# Mutating a minibinder against a DUF3293 domain-containing protein

The target is a DUF3293 domain-containing protein from Chitinibacteraceae.

Target sequence: MQVLTVAQLEHRFGAAYRATCYRVPDWGVGIRIDARHPPLDRLLAAQGASCWAVVSASNPYSAAQLCAHENRARQQNLIDAVARLGYRCLDAVGEPDTADWAPEPALLVLDLPRAEALQLGQRFEQNAVLHGEVGGPAQLLWCPRSA

Starting minibinder sequence: MTEEEVKEEIKEAVREIKRSLEKGEGPGFMMLMGAFSTEVYNLLVENPGVPIPSLEEVERWFAEEMDLTEKQLAFMRAQYRQLVKEVEEERRKQ

Structure prediction before any mutation:
């Protein structure tokens, strides 16, 4: 089993992530990688948050074909993990640009630092997480894989 | 592994994409192609004496299992071409 380089991960998965809008239904906003999102920034600032992450738990490394029940359990485990770490969160959903793909459950986590976001994504066997500072662009961060 | 065994493993990886899409709750085609490419890359690097299947062969294997849109075909072709370059480069490091 080989560890993928950042360049390999970008080539393998980057286009898919960039072809996804991460919506936060309760706030009526959408997030896209490399863009700034003033409506999101205003809502985060109103909550006293300075940064954010979007993390998912479904379908480890996009290679596992888990059933709906298993993915719901993984989502609940993610919610519980975030709560134990002491961070506030909102439901999010990754909506691919094409109508042919199912939306993927995710979580917007307020004030989750970059390093903890990466650790959480790694724990839930995700290729990547999204992270941003309030006022800055949404960044795609590649999670390290266990050796 | 023999060339025939490697080809069968790749065909099975294509069938797994089909099965995941049929479930309707799994990753989308672009993400599944990323996972497919990783699996095939590892397989071909681990079996350096086996000829790399042509794009035309892989296209046929996809066509046997699913009806890809023009955009999906273009994406799969681009992904496989890059995969071949990476395998060739990795094999040269030996």
């Amino acid at each position: 089993m080989q560890v993928l380089t950042v360049a390999q991960l970008e080539h393998r998965f980057g286009a898919a992530y960039r072809a996804t809008c991460y919506r936060v239904p309760d706030w009526g906003v959408g997030i896209r990688i490399d863009a700034r999102h003033p409506p999101l920034d205003r809502l985060l600032a109103a909550q006293g948050a300075s940064c954010w992450a979007v993390v998912s738990a479904s379908n480890p490394y996009s290679a596992a074909q888990l059933c709906a029940h298993e993915n719901r359990a993984r989502q609940q485990n993610l919610i519980d993990a975030v709560a134990r770490l002491g961070y506030r969160c909102l439901d999010a959903v990754g909506e691919p640009d094409t109508a042919d793909w199912a939306p993927e459950p995710a979580l917007l986590v307020l004030d989750l630092p970059r390093a903890e976001a990466l650790q959480l994504g790694q724990r839930f066997e995700q290729n990547a997480v999204l992270h941003g500072e309030v006022g800055g662009p949404a960044q795609l961060l590649w999670c390290p894989r266990s050796a | 592994m023999t060339e025939e065994e490697v080809k069968e493993e790749i065909k099975e990886a294509v069938r797994e994409i089909k099965r995941s899409l049929e479930k309707g709750e799994g990753p989308g085609f672009m993400m599944l192609m990323g996972a497919f490419s990783t699996e095939v890359y590892n397989l071909l690097v681990e079996n350096p004496g086996v000829p790399i299947p042509s794009l035309e062969e892989v296209e046929r294997w996809f066509a046997e299992e699913m009806d890809l849109t023009e955009k999906q075909l273009a994406f799969m072709r681009a992904q496989y071409r890059q995969l071949v370059k990476e395998v060739e480069e990795e094999r040269r490091k030996q």

Every structure and binding effect described here is a computed prediction, not a measurement.

## T38W

T38W is predicted to strengthen binding to the target. Thr38, in the binder's helix 2, touches target Leu4 and hydrogen bonds to target Arg12. Tryptophan reaches much farther across the target, lying against Leu4, Leu9, Phe13 and Arg145 and hydrogen bonding to the backbone of Gln2. Its broad ring probably suits this largely hydrophobic patch.

Nearby, binder Ser37 picks up a hydrogen bond to target Arg12, and binder Tyr41 settles against target Gln2 and Leu4. This mutant becomes the best design so far.

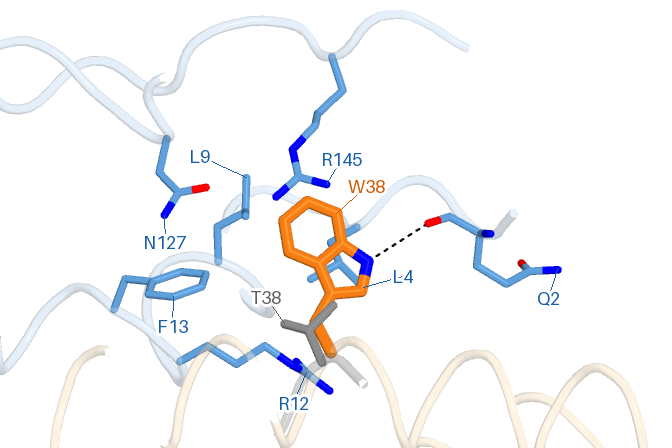
T38W with target residues including Gln2, Leu4, Leu9, Phe13 and Arg145, showing the old side chain in gray, the new one in orange and the target in blue. Each close-up shows one of several predicted models, with close polar atoms joined by dashes; some don't hold up in repeat predictions, and the text doesn't count them.

## S20L

For S20L, the predicted effect on binding is unfavorable. Ser20, in the binder's helix 1, both touches target Gln65 and hydrogen bonds to it. Leucine keeps the contact but has no hydroxyl to make the bond, which may account for the loss. Serine stays.

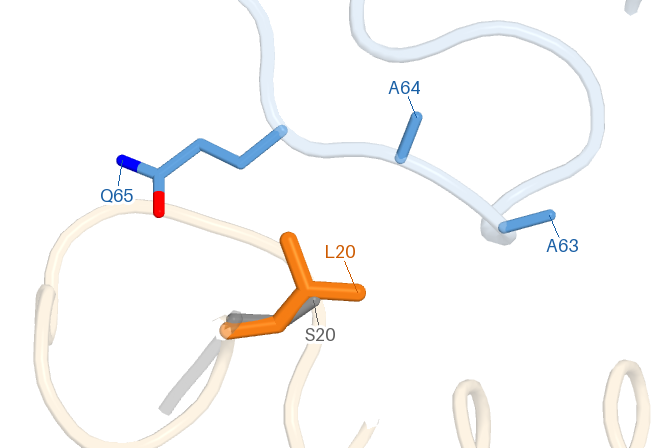
S20L beside target Ala63, Ala64 and Gln65.

## E86Q

With E86Q, the design is expected to bind far more poorly than the best design so far. Glu86, in the binder's helix 4, rests against target Gln8 and forms a salt bridge with target Arg12. Glutamine has nearly the same shape but no charge, and the mutant cannot be placed reliably on the target. That suggests the charge pair is an anchor, and glutamate is kept.

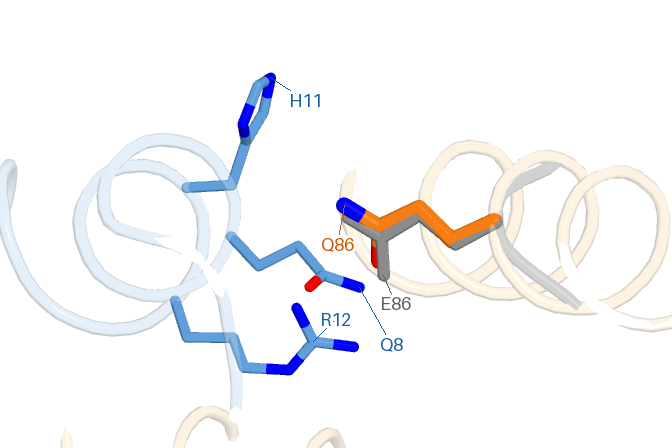
E86Q laid onto the earlier design's pose, near target Gln8, His11 and Arg12.

## P27E and A35I

The mutant combining P27E and A35I looks, in the prediction, like a much worse binder than the best design so far. Binder Pro27, in the loop before helix 2, sits against target Asn59 and Ser62, while Ala35 in that helix meets target Ala63. With both replaced, no convincing bound arrangement emerges. Losing proline's rigidity, adding a charge or crowding the alanine's site could each contribute, but this mutant cannot separate them. Neither mutation is kept.

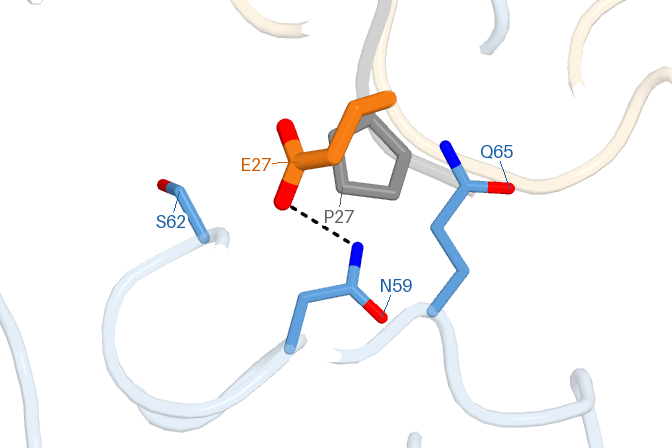
P27E with target Asn59, Ser62 and Gln65.

## S37Y

S37Y sharply weakens predicted binding. Ser37, in the binder's helix 2, lies against target Arg12 and hydrogen bonds to it. Tyrosine also has a hydroxyl, but carries it at the far end of a large ring, probably out of position for that bond. How the mutant would sit on the target is uncertain, and it is set aside.

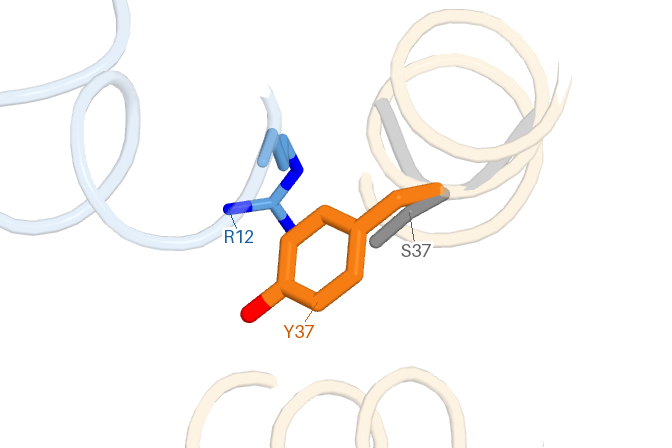
S37Y overlaid on the earlier design's pose, beside target Arg12.

## S37T

For S37T, the computed verdict on binding is strongly unfavorable. Threonine adds only a methyl group to the serine that bonds to target Arg12, yet this mutant also lacks a dependable bound structure. The site may be too tight even for a small branch. The binder keeps Ser37.

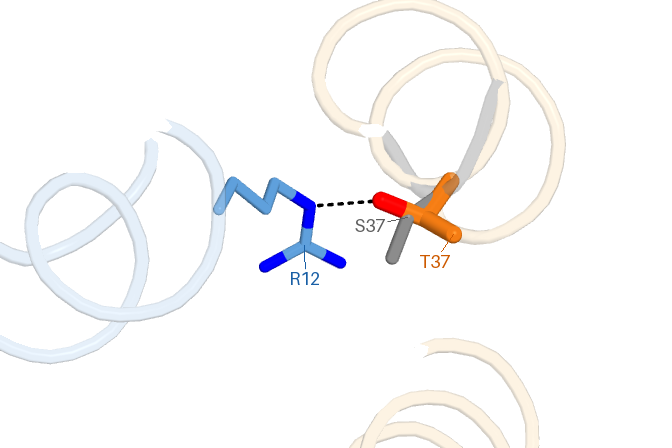
S37T next to target Arg12.

## S20I

Putting S20I in the binder is predicted to make it far poorer than the best design so far. Isoleucine cannot reproduce serine's side-chain hydrogen bond to target Gln65, and the complex is too uncertain to show new contacts. Both hydrophobic replacements at this helix 1 position do worse, pointing to the value of the hydroxyl. Branching close to the backbone may explain isoleucine's larger cost. Serine is retained.

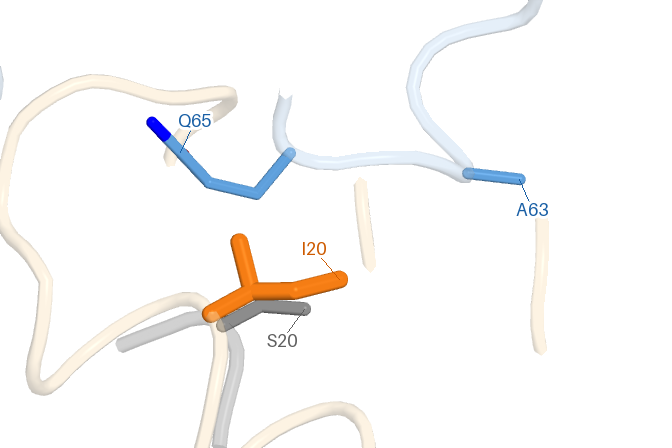
S20I near target Ala63 and Gln65.

## S37N

The S37N mutant is modelled as a much worse binder than the best design so far. Asparagine could in principle accept a hydrogen bond from target Arg12, as serine can, but no trustworthy placement is found. Three different side chains capable of hydrogen bonding have now fared badly here, so serine's small size and exact geometry seem to matter. Binder Ser37 stays.

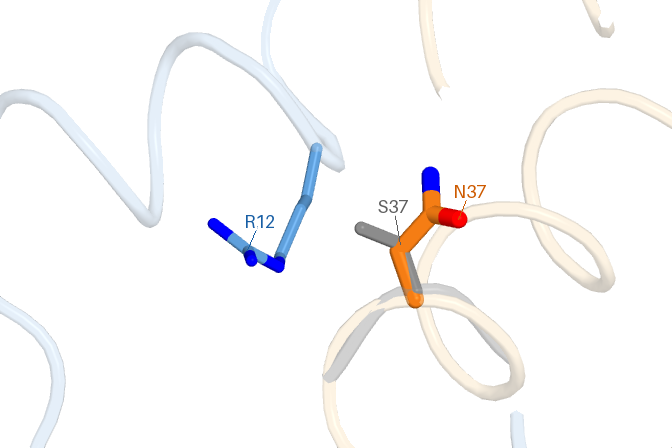
S37N laid onto the earlier design's pose, with target Arg12.

## W38V

W38V weakens binding in the prediction. From helix 2, valine touches target Leu4, Arg12 and Phe13, but gives up tryptophan's contacts with target Leu9 and Arg145 and its bond to the Gln2 backbone. Binder Asn42 also loses touch with target Met1, as does binder Glu86 with target Gln8.

Binder Tyr41 gains a hydrogen bond to target Gln8 and a contact with target Arg12, apparently too little to compensate. The patch seems to reward reach as well as hydrophobicity, and tryptophan remains.

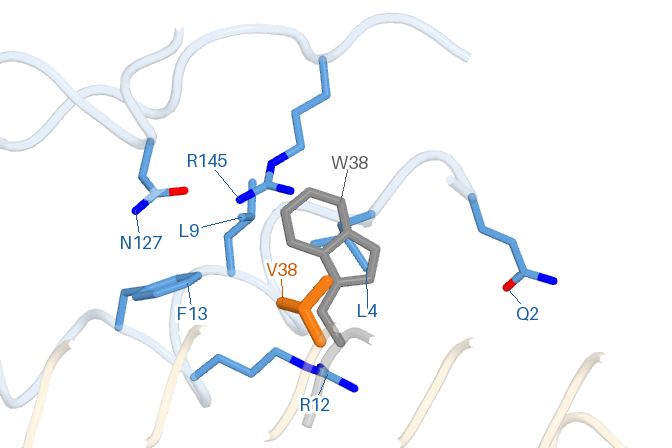
W38V among target residues including Gln2, Leu4, Leu9, Arg12, Phe13 and Arg145.

## Q82L

For Q82L, the predicted effect on binding is neutral. Gln82, in the binder's helix 4, leans on target His11, and leucine does the same. The contact evidently does not need glutamine's amide. With no gain, the mutation is not carried forward.

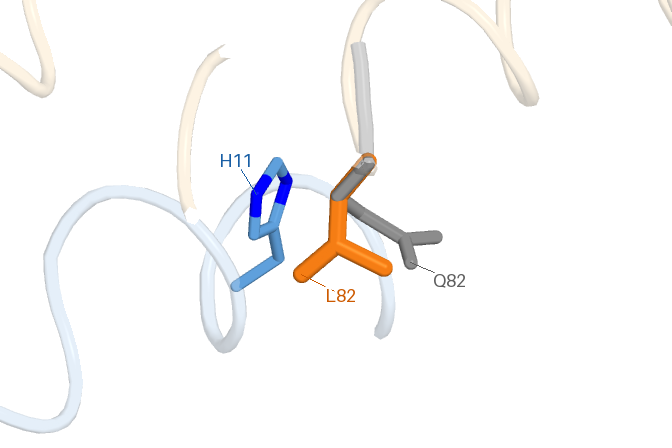
Q82L beside target His11.

## N42D

With N42D, the design is expected to bind better than the best design so far. Asn42, in the binder's helix 2, touches target Met1 and Gln2 and hydrogen bonds to the Gln2 backbone. Aspartate keeps both interactions with Gln2 and drops the Met1 contact, so the contacts alone do not explain the gain. A negative charge might suit the nearby amino end of the target chain as modelled. N42D joins T38W in the best design so far.

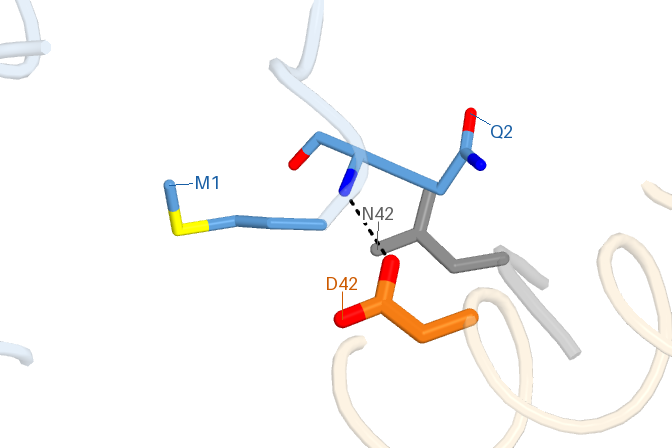
N42D with target Met1 and Gln2.

## L32E

The L32E mutant is predicted to be a far worse binder than the best design so far. Leu32, in the binder's helix 2, only grazes target Ser62, and glutamate finds no lasting partner on the target. Yet the whole binder shifts. Its Pro27 leaves target Asn59, and its Ser37 loses the bond to target Arg12. Binder Met30 trades target Ala15 for Pro96 and Thr98, and its backbone bonds to target Asp100.

Leucine may help support the binder's shape in a way a charged side chain cannot. The mutation is dropped.

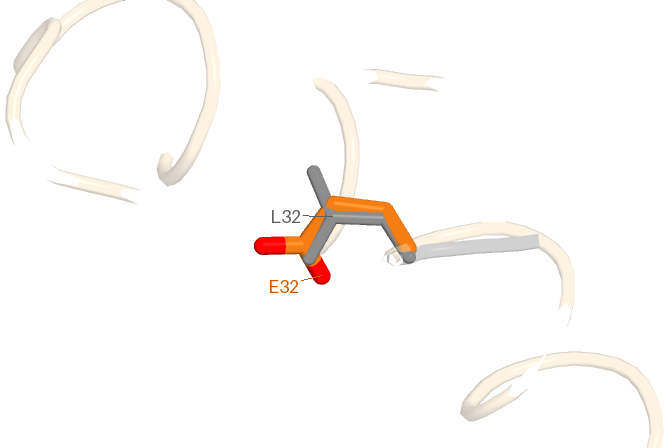
L32E with the old binder laid onto the new pose and no target residue close enough to draw.

## L83E

L83E greatly weakens computed binding. Leu83, in the binder's helix 4, makes only glancing contact with target Arg12. Glutamate might seem a natural partner for arginine, but the mutant has no well-defined position on the target. The new charge could disturb helix packing or repel binder Glu86, one turn away. Leucine stays.

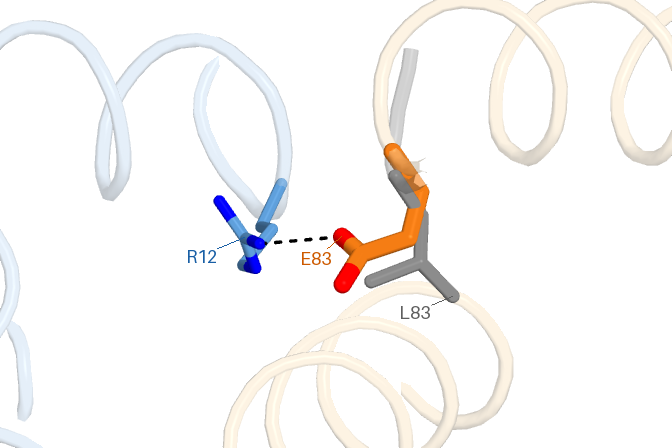
L83E near target Arg12.

## L32F

For L32F, the modelled verdict on binding is unfavorable. Where leucine brushes target Ser62, phenylalanine reaches target Gln65, and the backbone of binder Ser20 gains a hydrogen bond to that glutamine. These added contacts do not explain the decline. Since both a charge and an aromatic ring do worse here, leucine may simply fit its surroundings better, and it is kept.

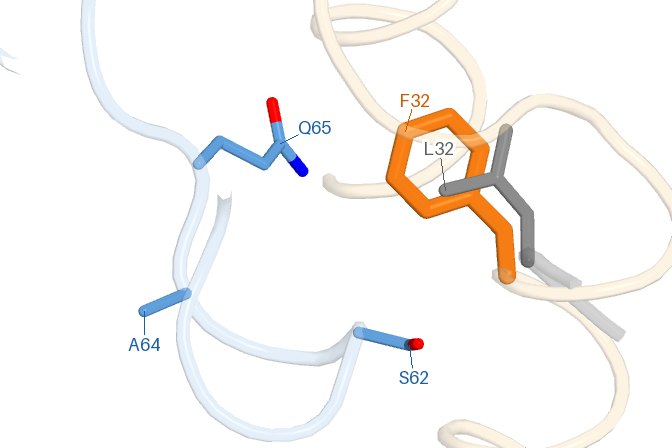
L32F with target Ser62, Ala64 and Gln65.

## M31W and A35I

Together, M31W and A35I are expected to give a poorer binder than the best design so far. Both sit in the binder's helix 2. Met31 lies against target Ala16, Tyr17 and Ser62; tryptophan keeps the first two, loses Ser62 and adds target Phe13 and Trp101. Isoleucine keeps alanine's contact with target Ala63 and adds Ser62, while binder Phe75 now meets target Ala15.

The extra bulk may bring strain that outweighs the added contact. A35I has now appeared in two unfavorable pairs, but never alone, so it cannot be singled out. Neither mutation is kept.

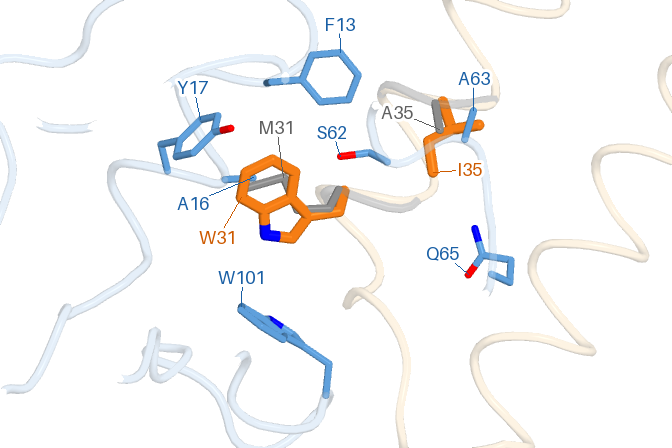
M31W and A35I with target residues including Phe13, Ala16, Tyr17, Ser62, Ala63 and Trp101.

## G26A and V45I

The mutant carrying G26A and V45I looks, in the prediction, like a better binder than the best design so far. Gly26, in the binder's loop, only skims target Asn59, Trp101 and Ala102. Alanine nestles against target Trp101 and Glu104, and its backbone hydrogen bonds to target Asn59 and Gln65. That glutamine also gains a bond with the backbone of binder Glu25 and a contact with binder Pro27. In helix 2, Ile45 rests on target Gln2, which valine hardly reaches.

Alanine may steady the loop while isoleucine closes a small gap, though their shares of the gain cannot be separated. Both are carried forward.

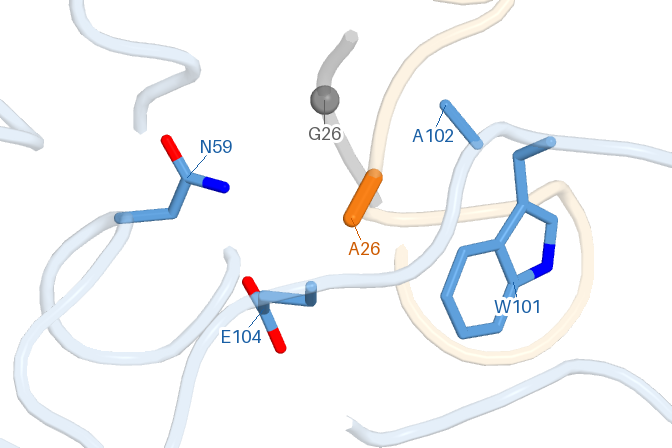
G26A with target Asn59, Trp101, Ala102 and Glu104.

## The design with G26A, T38W, N42D and V45I

The best design overall carries these four mutations. It is predicted to bind far better than the starting design, and its interface is modelled with confidence.

Final sequence: MTEEEVKEEIKEAVREIKRSLEKGEAPGFMMLMGAFSWEVYDLLIENPGVPIPSLEEVERWFAEEMDLTEKQLAFMRAQYRQLVKEVEEERRKQ

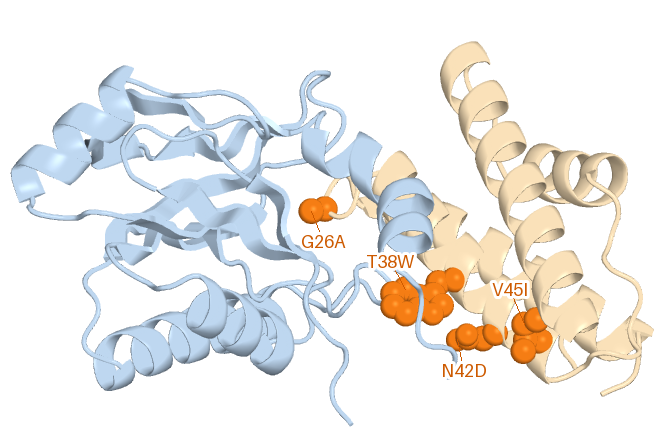
The whole final complex, with the target in pale blue, the binder in pale orange and the side chains that differ from the start as orange spheres.

## What this target wants from a binder

The predictions favor precise partners for target Arg12: a negative charge at binder position 86 and a small serine at 37. On the neighboring patch formed by target Leu4, Leu9 and Phe13, they prefer a broad tryptophan at binder position 38 to threonine or valine. Binder Tyr41, Asp42 and Ile45 extend the interface around target Gln2.

Elsewhere, the favored design uses the backbone of its loop to hydrogen bond to target Asn59, Gln65 and Ala102, with compact Ala26 and Pro27 in that loop fitting against the surface. The support for binder Ala26 and Ile45 applies only to the pair. Binder Met30, Met31 and Ala35 supply nonpolar contact around target Ala16, Tyr17 and Ala63, while binder position 82 accepts either glutamine or leucine.

The predictions argue against neutralizing binder Glu86, enlarging Ser37, making Ser20 hydrophobic or adding bulk at 31 and 35 together. They also favor keeping leucine at binder positions 32 and 83, where glutamate is very costly even though the leucines scarcely meet the target.